# Substitutions in a minibinder against a Methylobacterium protein

The target is a Methylobacterium protein of unassigned function, or possibly one domain of it. Its binding site consists mainly of strands, with a few neighbouring loops, and mixes charged and nonpolar side chains.

Target sequence: MRLMILAVVALSASQAAADPCDIAAARIAAQVGGSVRTRIGPAIKMQHPEAANFSLDCKGAIISRVSGSKDDPGSVAGFAQLIARTSSLALGTTEDQAAGVMLSCVRAASRAAGTLKEAKASGLKVECFVKGDYVALEVTRP

Starting design, an 87-residue minibinder: EKKFTKDQVEDIIEFLEEFIKRFSHSKGFDKEEIEELIEELKNNPNISAKDVTSKLSRIYRKFAKSDTDPKFVFFFRRFKRFAKIDD

Backbone model:
Amino acid sequence: MRLMILAVVALSASQAAADPCDIAAARIAAQVGGSVRTRIGPAIKMQHPEAANFSLDCKGAIISRVSGSKDDPGSVAGFAQLIARTSSLALGTTEDQAAGVMLSCVRAASRAAGTLKEAKASGLKVECFVKGDYVALEVTRP
Amino acid sequence: EKKFTKDQVEDIIEFLEEFIKRFSHSKGFDKEEIEELIEELKNNPNISAKDVTSKLSRIYRKFAKSDTDPKFVFFFRRFKRFAKIDD
């Protein structure tokens, strides 16, 4: 009886030892229709059909950065929606606020292809780059 | 001696292959060191995390000194995160 209780507690303790940032990333991945691949240092590699690269950075127990890129001729709208939704879940804004800041940045970057652009609003900082079929976004709190 | 997992090694290889794919036709780009690391990661299952991190840091320092164009900023930020790995 005591050994069976220890085995159950050991399994529970093993599950409870997960990093809070890892837990948050897994929850966000499920909510946006993606998955967690692995983690190297602060960077959590994600996977999603709308992004060529998709990642979250941890700062301690919380997610501090949302990053992604797309480099194919497919629709950029799905990619932008993914990053906006992820940013709202990870960084504490509404999806509409995140989308608005991202759109402002991408619009500026599209007018100046090959130049790094930045937009700040709604408690977010977005850095973006657009050239040809390549679009990259990084979203943080300022 | 700490080692990366198979999944972590795969992600590092994918990152390095993307680096080559994106910059391989840039004038002056020497991909030899990157290709050597990819081959070592594929063929040496016992490579230590410390050795991989050291090689990534050397590659990063070499390319960071070449004064990167803004189009590479996000790629080098990802590279720098790998080079700072403390697992």

The binder initially meets the site with helices 1 and 4. All structures and binding changes come from computational modelling, and none is measured. Each mutant is made from the working design, the best so far, and replaces it only if predicted to bind better. Substituted positions always belong to the binder.

## Mutant 1: I12->L, R78->W, I85->P

I12 in helix 1 rests on target I40, and R78 in helix 4 hydrogen-bonds to target N53 near the like-charged target K45. I85, in a loop, has no lasting contact. Built from the starting design, this mutant is predicted to be by far the weaker binder. No reliable complex emerges. Tryptophan may be too bulky for the polar surroundings of position 78, but the three effects cannot be separated.

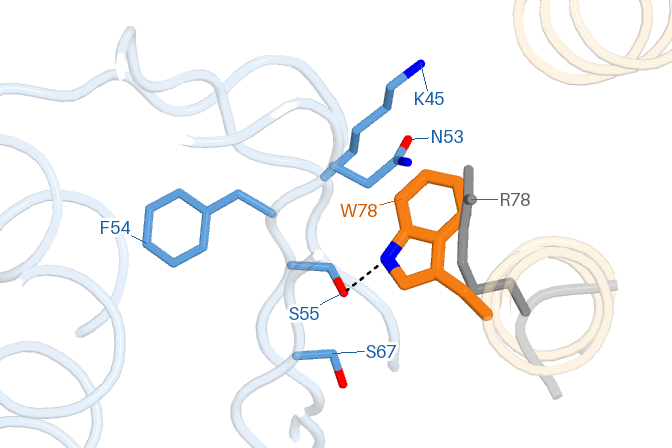
R78->W near target K45, N53 and S55, with the old side chain gray, the new one orange and target residues blue. Only one of the repeated predictions is pictured each time, with dashes for its possible hydrogen bonds; the discussion ignores those that don't recur across predictions.

## Mutant 2: R77->V

R77 in helix 4 forms salt bridges with target E127 and E138. With valine here, predicted binding drops steeply, and the binder's placement becomes uncertain. A short, uncharged side chain cannot pair with either glutamate, which probably accounts for the loss.

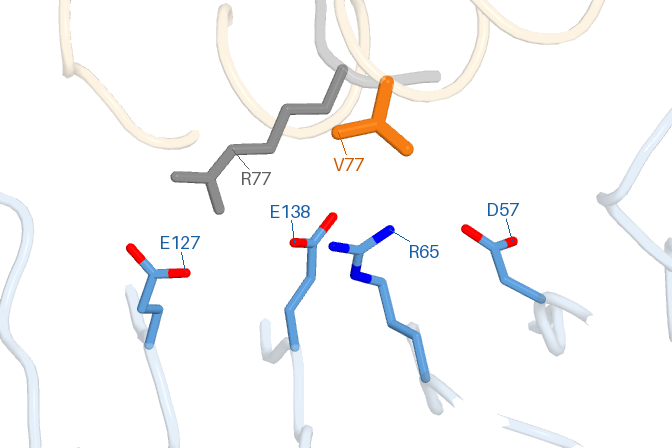
R77->V, laid onto the earlier design's pose, with target D57, R65, E127 and E138.

## Mutant 3: E10->Q, R22->K, F74->Y

In helix 1, E10 grazes target R37, while R22 pairs with target D71 and lies against target Y134. F74 in helix 4 nestles among target L116, E127, C128, F129, A136 and E138. Introducing these substitutions greatly decreases predicted affinity and leaves no dependable binding geometry. Each is chemically conservative, and this mutant alone cannot show which matters.

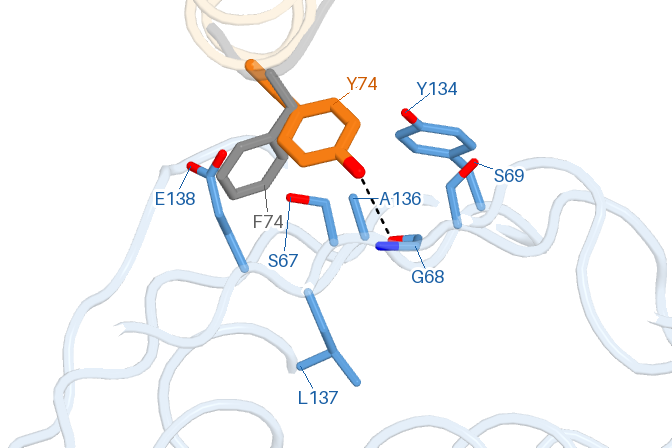
F74->Y with target S67, Y134, A136 and E138.

## Mutant 4: R78->F

Here R78, the hydrogen-bond partner of target N53, changes alone. Phenylalanine shifts predicted binding very unfavorably, and the model cannot settle on a complex. Although the substitution removes a positive charge near target K45, the rigid ring offers no hydrogen-bond donor, suggesting that polar reach matters more than relief of repulsion.

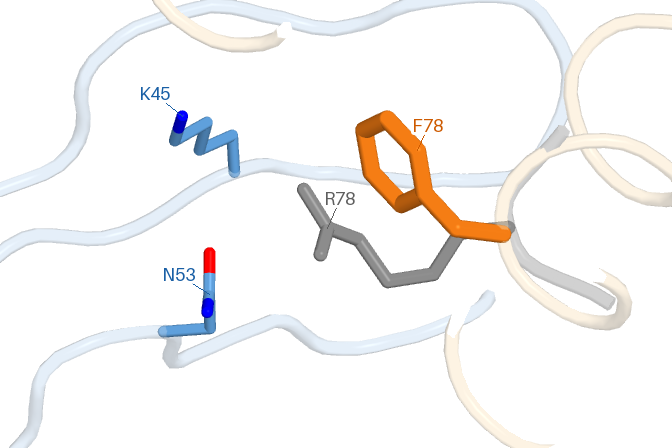
R78->F beside target K45 and N53.

## Mutant 5: D7->Q, E18->G, F74->Y

In helix 1, D7 brushes target T38, and E18 hydrogen-bonds to target N53 near the acidic target D71. F74 covers the patch around target L116 and A136. With all three replaced, the working design remains much the better predicted binder. The mutant has no well-defined docking position. Glycine removes a hydrogen bond and may loosen helix 1, although the tyrosine shared with mutant 3 is also a suspect.

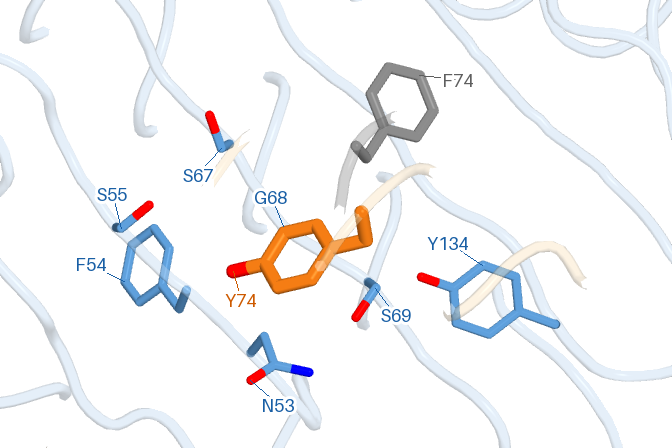
F74->Y with target N53, S55, S67 and Y134.

## Mutant 6: E18->S, R78->Q, R81->V

E18 and R78 both hydrogen-bond to target N53. R81 in helix 4 forms salt bridges with target D57 and E138, close to the positive target R65. The triple mutant is likely a far poorer binder than the working design, and its complex is unresolved. All three side chains become shorter and neutral, so several polar links may fail together.

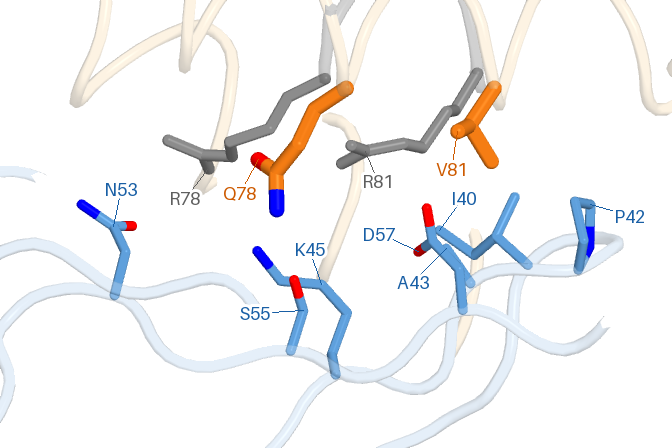
R78->Q and R81->V with target I40, K45, N53 and D57.

## Mutant 7: F74->V

The F74 ring spans target L116, F129, A136 and their neighbours. The valine mutant is predicted to be the weaker binder by a wide margin, with no trustworthy placement. Valine is nonpolar too, but probably too small to cover this patch, and its branching is less suited to a helix.

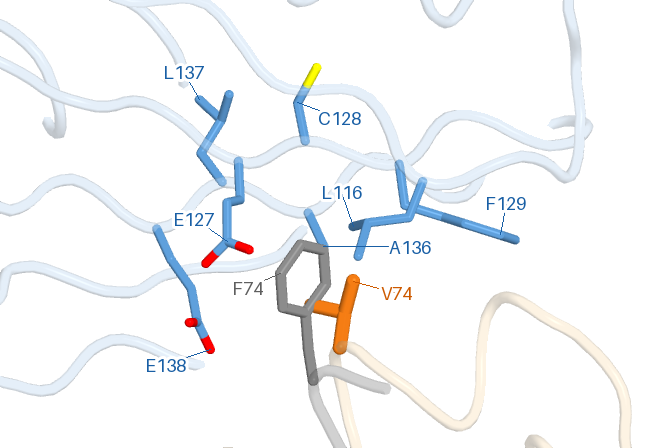
F74->V among target L116, E127, F129, A136 and E138.

## Mutant 8: F74->Y

This substitution, now alone, adds a hydroxyl to the ring lying against target A136 and E138. Predicted binding falls sharply, and no convincing complex forms. The snug site may lack room for the hydroxyl. This change could by itself account for the losses in mutants 3 and 5, leaving their other substitutions unjudged.

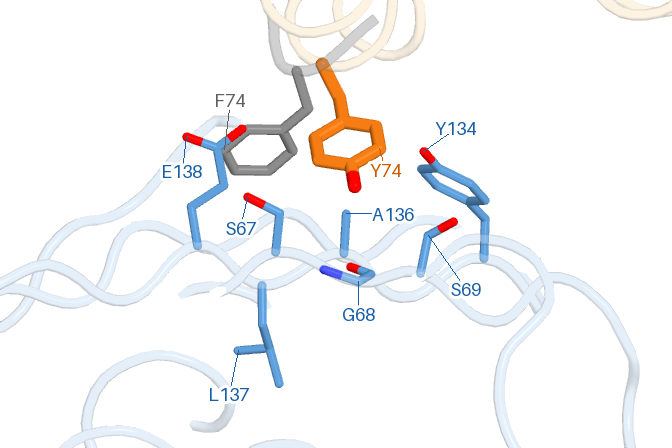
F74->Y with target Y134, A136, L137 and E138.

## Mutant 9: R77->K

R77 bridges target E127 and E138, and lysine preserves its charge. Introducing it decreases predicted affinity, though less than valine does. K77 keeps both salt bridges, while binder R81 no longer packs against target D57. Charge therefore seems to supply part of what is needed, with arginine's broad guanidinium group perhaps providing better geometry.

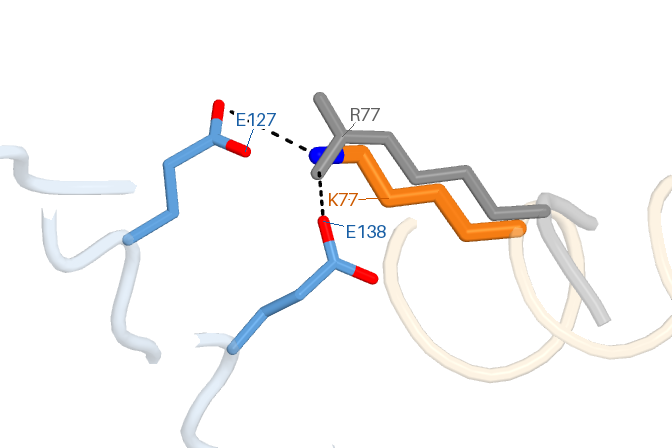
R77->K facing target E127 and E138.

## Mutant 10: R81->K

R81 lies against target D57 and pairs with both it and target E138. Lysine shifts predicted binding unfavorably, and the arrangement of the complex is doubtful. Positive charge alone is evidently insufficient. Lysine's single amine may offer a poorer hydrogen-bonding arrangement while still repelling target R65.

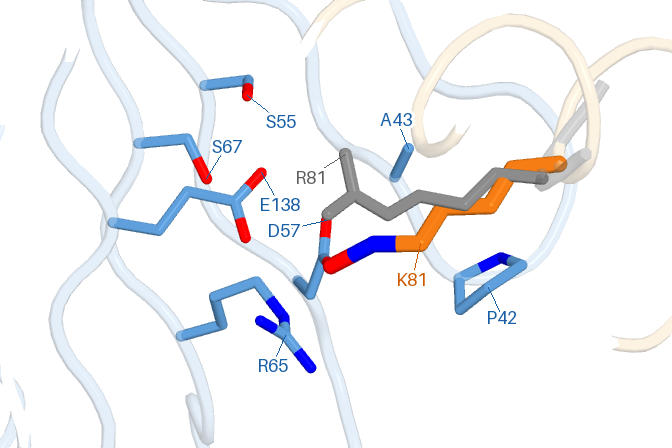
R81->K with target P42, D57, R65 and E138.

## Mutant 11: I12->M, R81->G

I12 contacts target I40, and R81 reaches target D57 and E138. After both substitutions, the working design is expected to bind far better than the mutant, which cannot be placed reliably. Glycine leaves no side chain for target D57 and may destabilize helix 4, but methionine could also contribute.

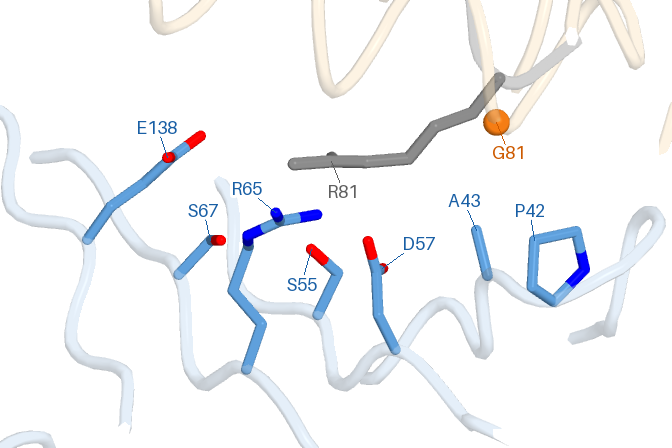
R81->G with target P42, D57, R65 and E138.

## Mutant 12: D11->S, F74->E

D11 in helix 1 pairs with target R37 and touches target T38 and K45. F74 occupies the patch between target L116 and E138. This mutant is likely a poorer binder than the working design.

S11 only skims the target, and E74 contacts target E138, putting two negative charges together. Binder R77 loses its bridge to that glutamate, and binder R22 and R78 lose polar links too. New contacts join binder E10, E18 and K21 to target R37, Y134 and D71, respectively. Lost packing and repulsion plausibly drive the decline, but the contacts do not clearly explain why it is milder than with valine or tyrosine at 74.

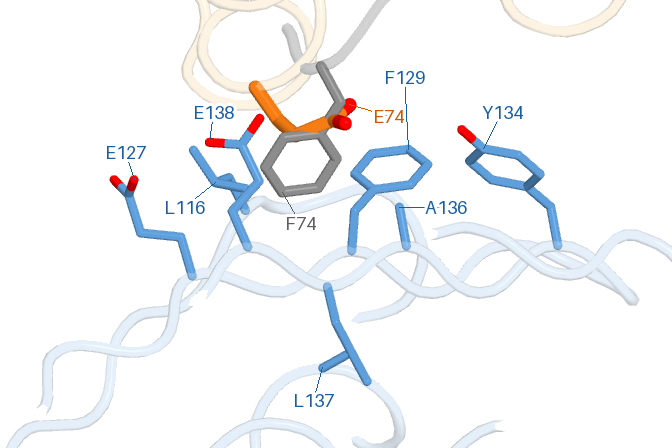
F74->E with target L116, F129, A136 and E138.

## Mutant 13: E14->D, D67->S, F82->L

E14 in helix 1 forms a salt bridge with target R37, D67 in helix 3 has no persistent contact, and F82 in helix 4 leans on target I40. This mutant is predicted to be the stronger binder and becomes the working design.

L82 keeps the contact with target I40, and S67 stays clear of the target. The shorter D14 lets go of target R37, which pairs with binder E10 instead. Leucine may fit the isoleucine more comfortably, but no substitution can be credited individually.

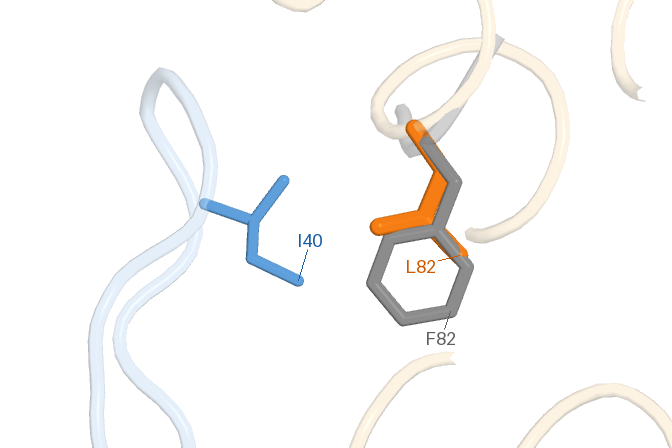
F82->L beside target I40.

## Mutant 14: S66->L

S66 in helix 3 makes no regular contact with the target. With leucine here, predicted binding goes up, and the substitution is carried forward. L66 also stays off the target, so contacts do not explain the gain. Leucine's greater helix propensity might steady the binder's fold.

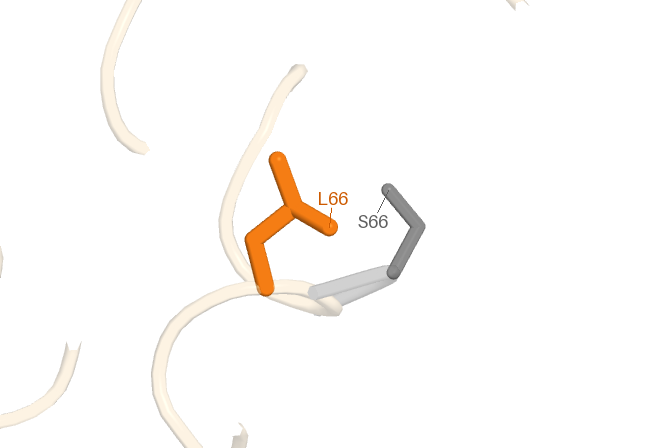
S66->L, with the old binder laid onto the new pose and no target residue close enough to draw.

## Mutant 15: K71->E, R81->Q

K71 in helix 4 rests on target F129 and, in the starting design, sits near the like-charged target K131. R81 now pairs with target D57 alone and remains close to target R65. Introducing both substitutions increases predicted affinity, and both enter the working design.

E71 retains target F129 and gains a salt bridge to target K131. Q81 hydrogen-bonds to target D57 and lies against target P42. Elsewhere, target R37 gains binder D14 as a partner and loses binder D11, target I40 exchanges binder F4 for D11, and binder V73 meets target L116. Both substitutions remove a positive charge near a basic target residue, a plausible benefit, though their shares are unknown.

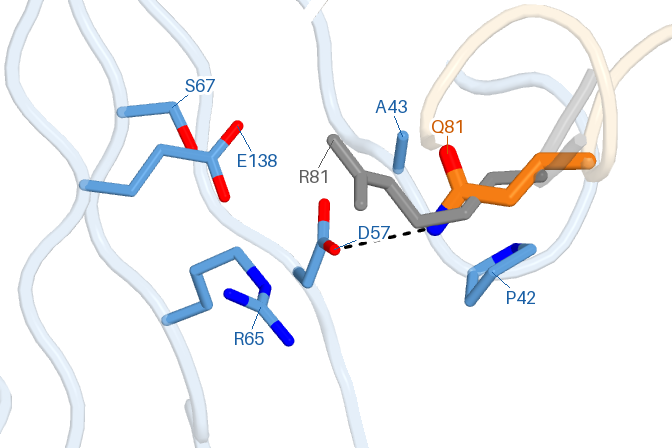
R81->Q with target P42, A43, D57 and R65.

## Mutant 16: D14->P, R22->Q, F74->P

D14 pairs with target R37, R22 lies on target Y134, and F74 covers target L116, A136, L137 and their neighbours. These substitutions shift predicted binding very unfavorably, leaving no credible complex. Proline lacks the backbone NH used in helical hydrogen bonding, so both contact helices may distort, and the ring at 74 is lost as well.

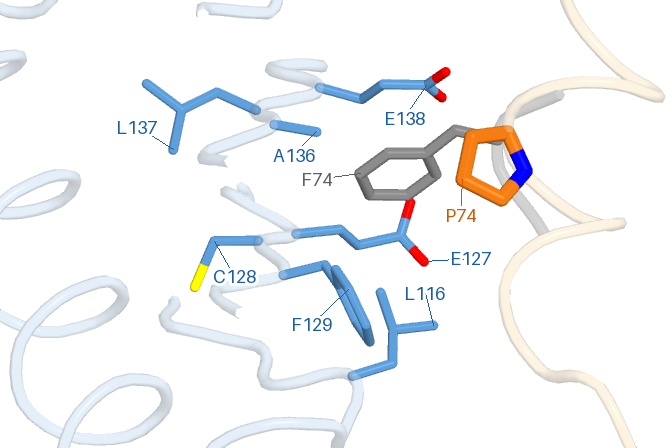
F74->P, laid onto the earlier design's pose, with target L116, F129, A136 and E138.

## Mutant 17: F63->L, Q81->R

F63 in helix 3 has no stable target contact, while Q81 touches target P42 and hydrogen-bonds to target D57. With both replaced, the working design remains the better predicted binder.

R81 regains salt bridges to target D57 and E138 but again approaches target R65. Binder D14 and V73 lose their contacts, binder F75 meets target Y134, and binder R78 returns to target N53 and K45. Renewed repulsion may outweigh the added bridges, although L63, still away from the target, could instead disturb the fold.

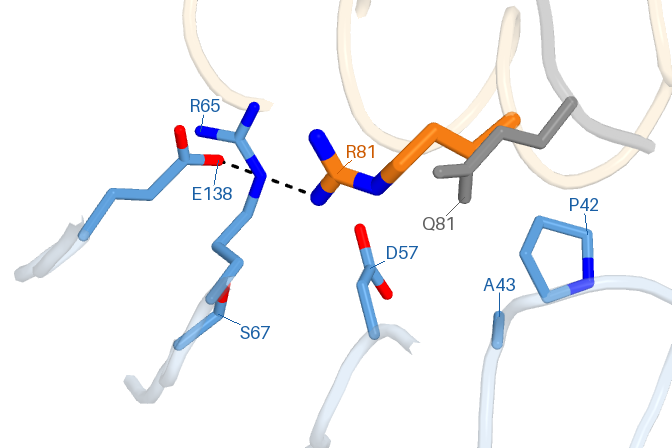
Q81->R with target P42, D57, R65 and E138.

## Mutant 18: R78->H

In the working design, R78 hydrogen-bonds to the backbone of target I40 and lies against target A43. The histidine mutant is likely a poorer binder. H78 makes only glancing contact with target A43, and target R37 trades binder D14 for D11. Histidine is polar but probably too short to reach the backbone, consistent with a preference for a long, flexible donor here.

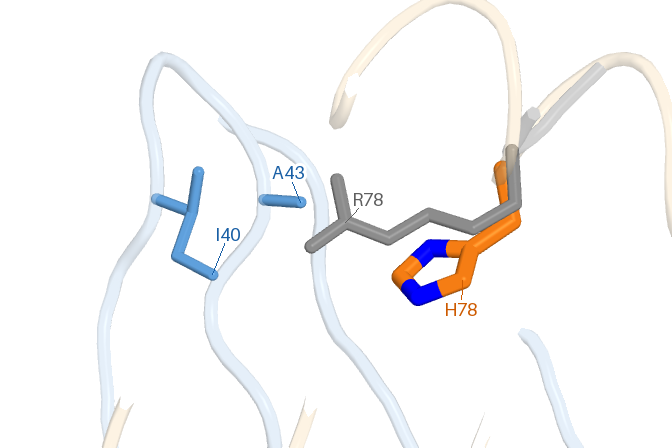
R78->H with target I40 and A43.

## The resulting design

The best design is mutant 15, which carries E14->D, S66->L, D67->S, K71->E, R81->Q and F82->L. It is predicted to bind far better than the starting design, and its modelled interface is well defined.

Final sequence: EKKFTKDQVEDIIDFLEEFIKRFSHSKGFDKEEIEELIEELKNNPNISAKDVTSKLSRIYRKFAKLSTDPEFVFFFRRFKQLAKIDD

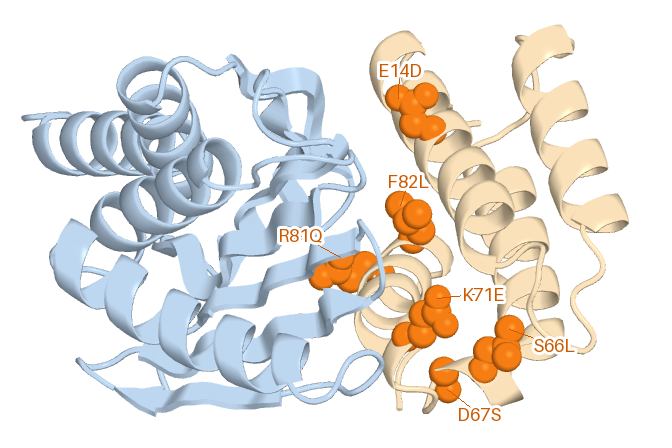
The whole final complex, with the target pale blue, the binder pale orange and side chains that differ from the start as orange spheres.

## What the target wants from a binder

The predictions favor an interface anchored on binder helix 4. Position 74 calls for phenylalanine against target L116, A136 and their neighbours. Position 77 calls for arginine to pair with target E127 and E138, and position 78 for arginine to reach the backbone of target I40. Glutamate at 71, opposite target K131, and neutral glutamine at 81, between target D57 and R65, are favored as a pair.

In the best model, binder Q8, D11, I12 and L82 gather around target I40, while binder D14 and K21 complement the charges of target R37 and D71. These contacts are not tested singly. Away from the interface, leucine is favored over serine at 66.

The predictions argue against shrinking F74 or adding a hydroxyl to it, against rings at 78, and against treating lysine as equivalent to arginine at 77 or 81. Glycine and proline in the contact helices also look best avoided, although they appear only alongside other substitutions.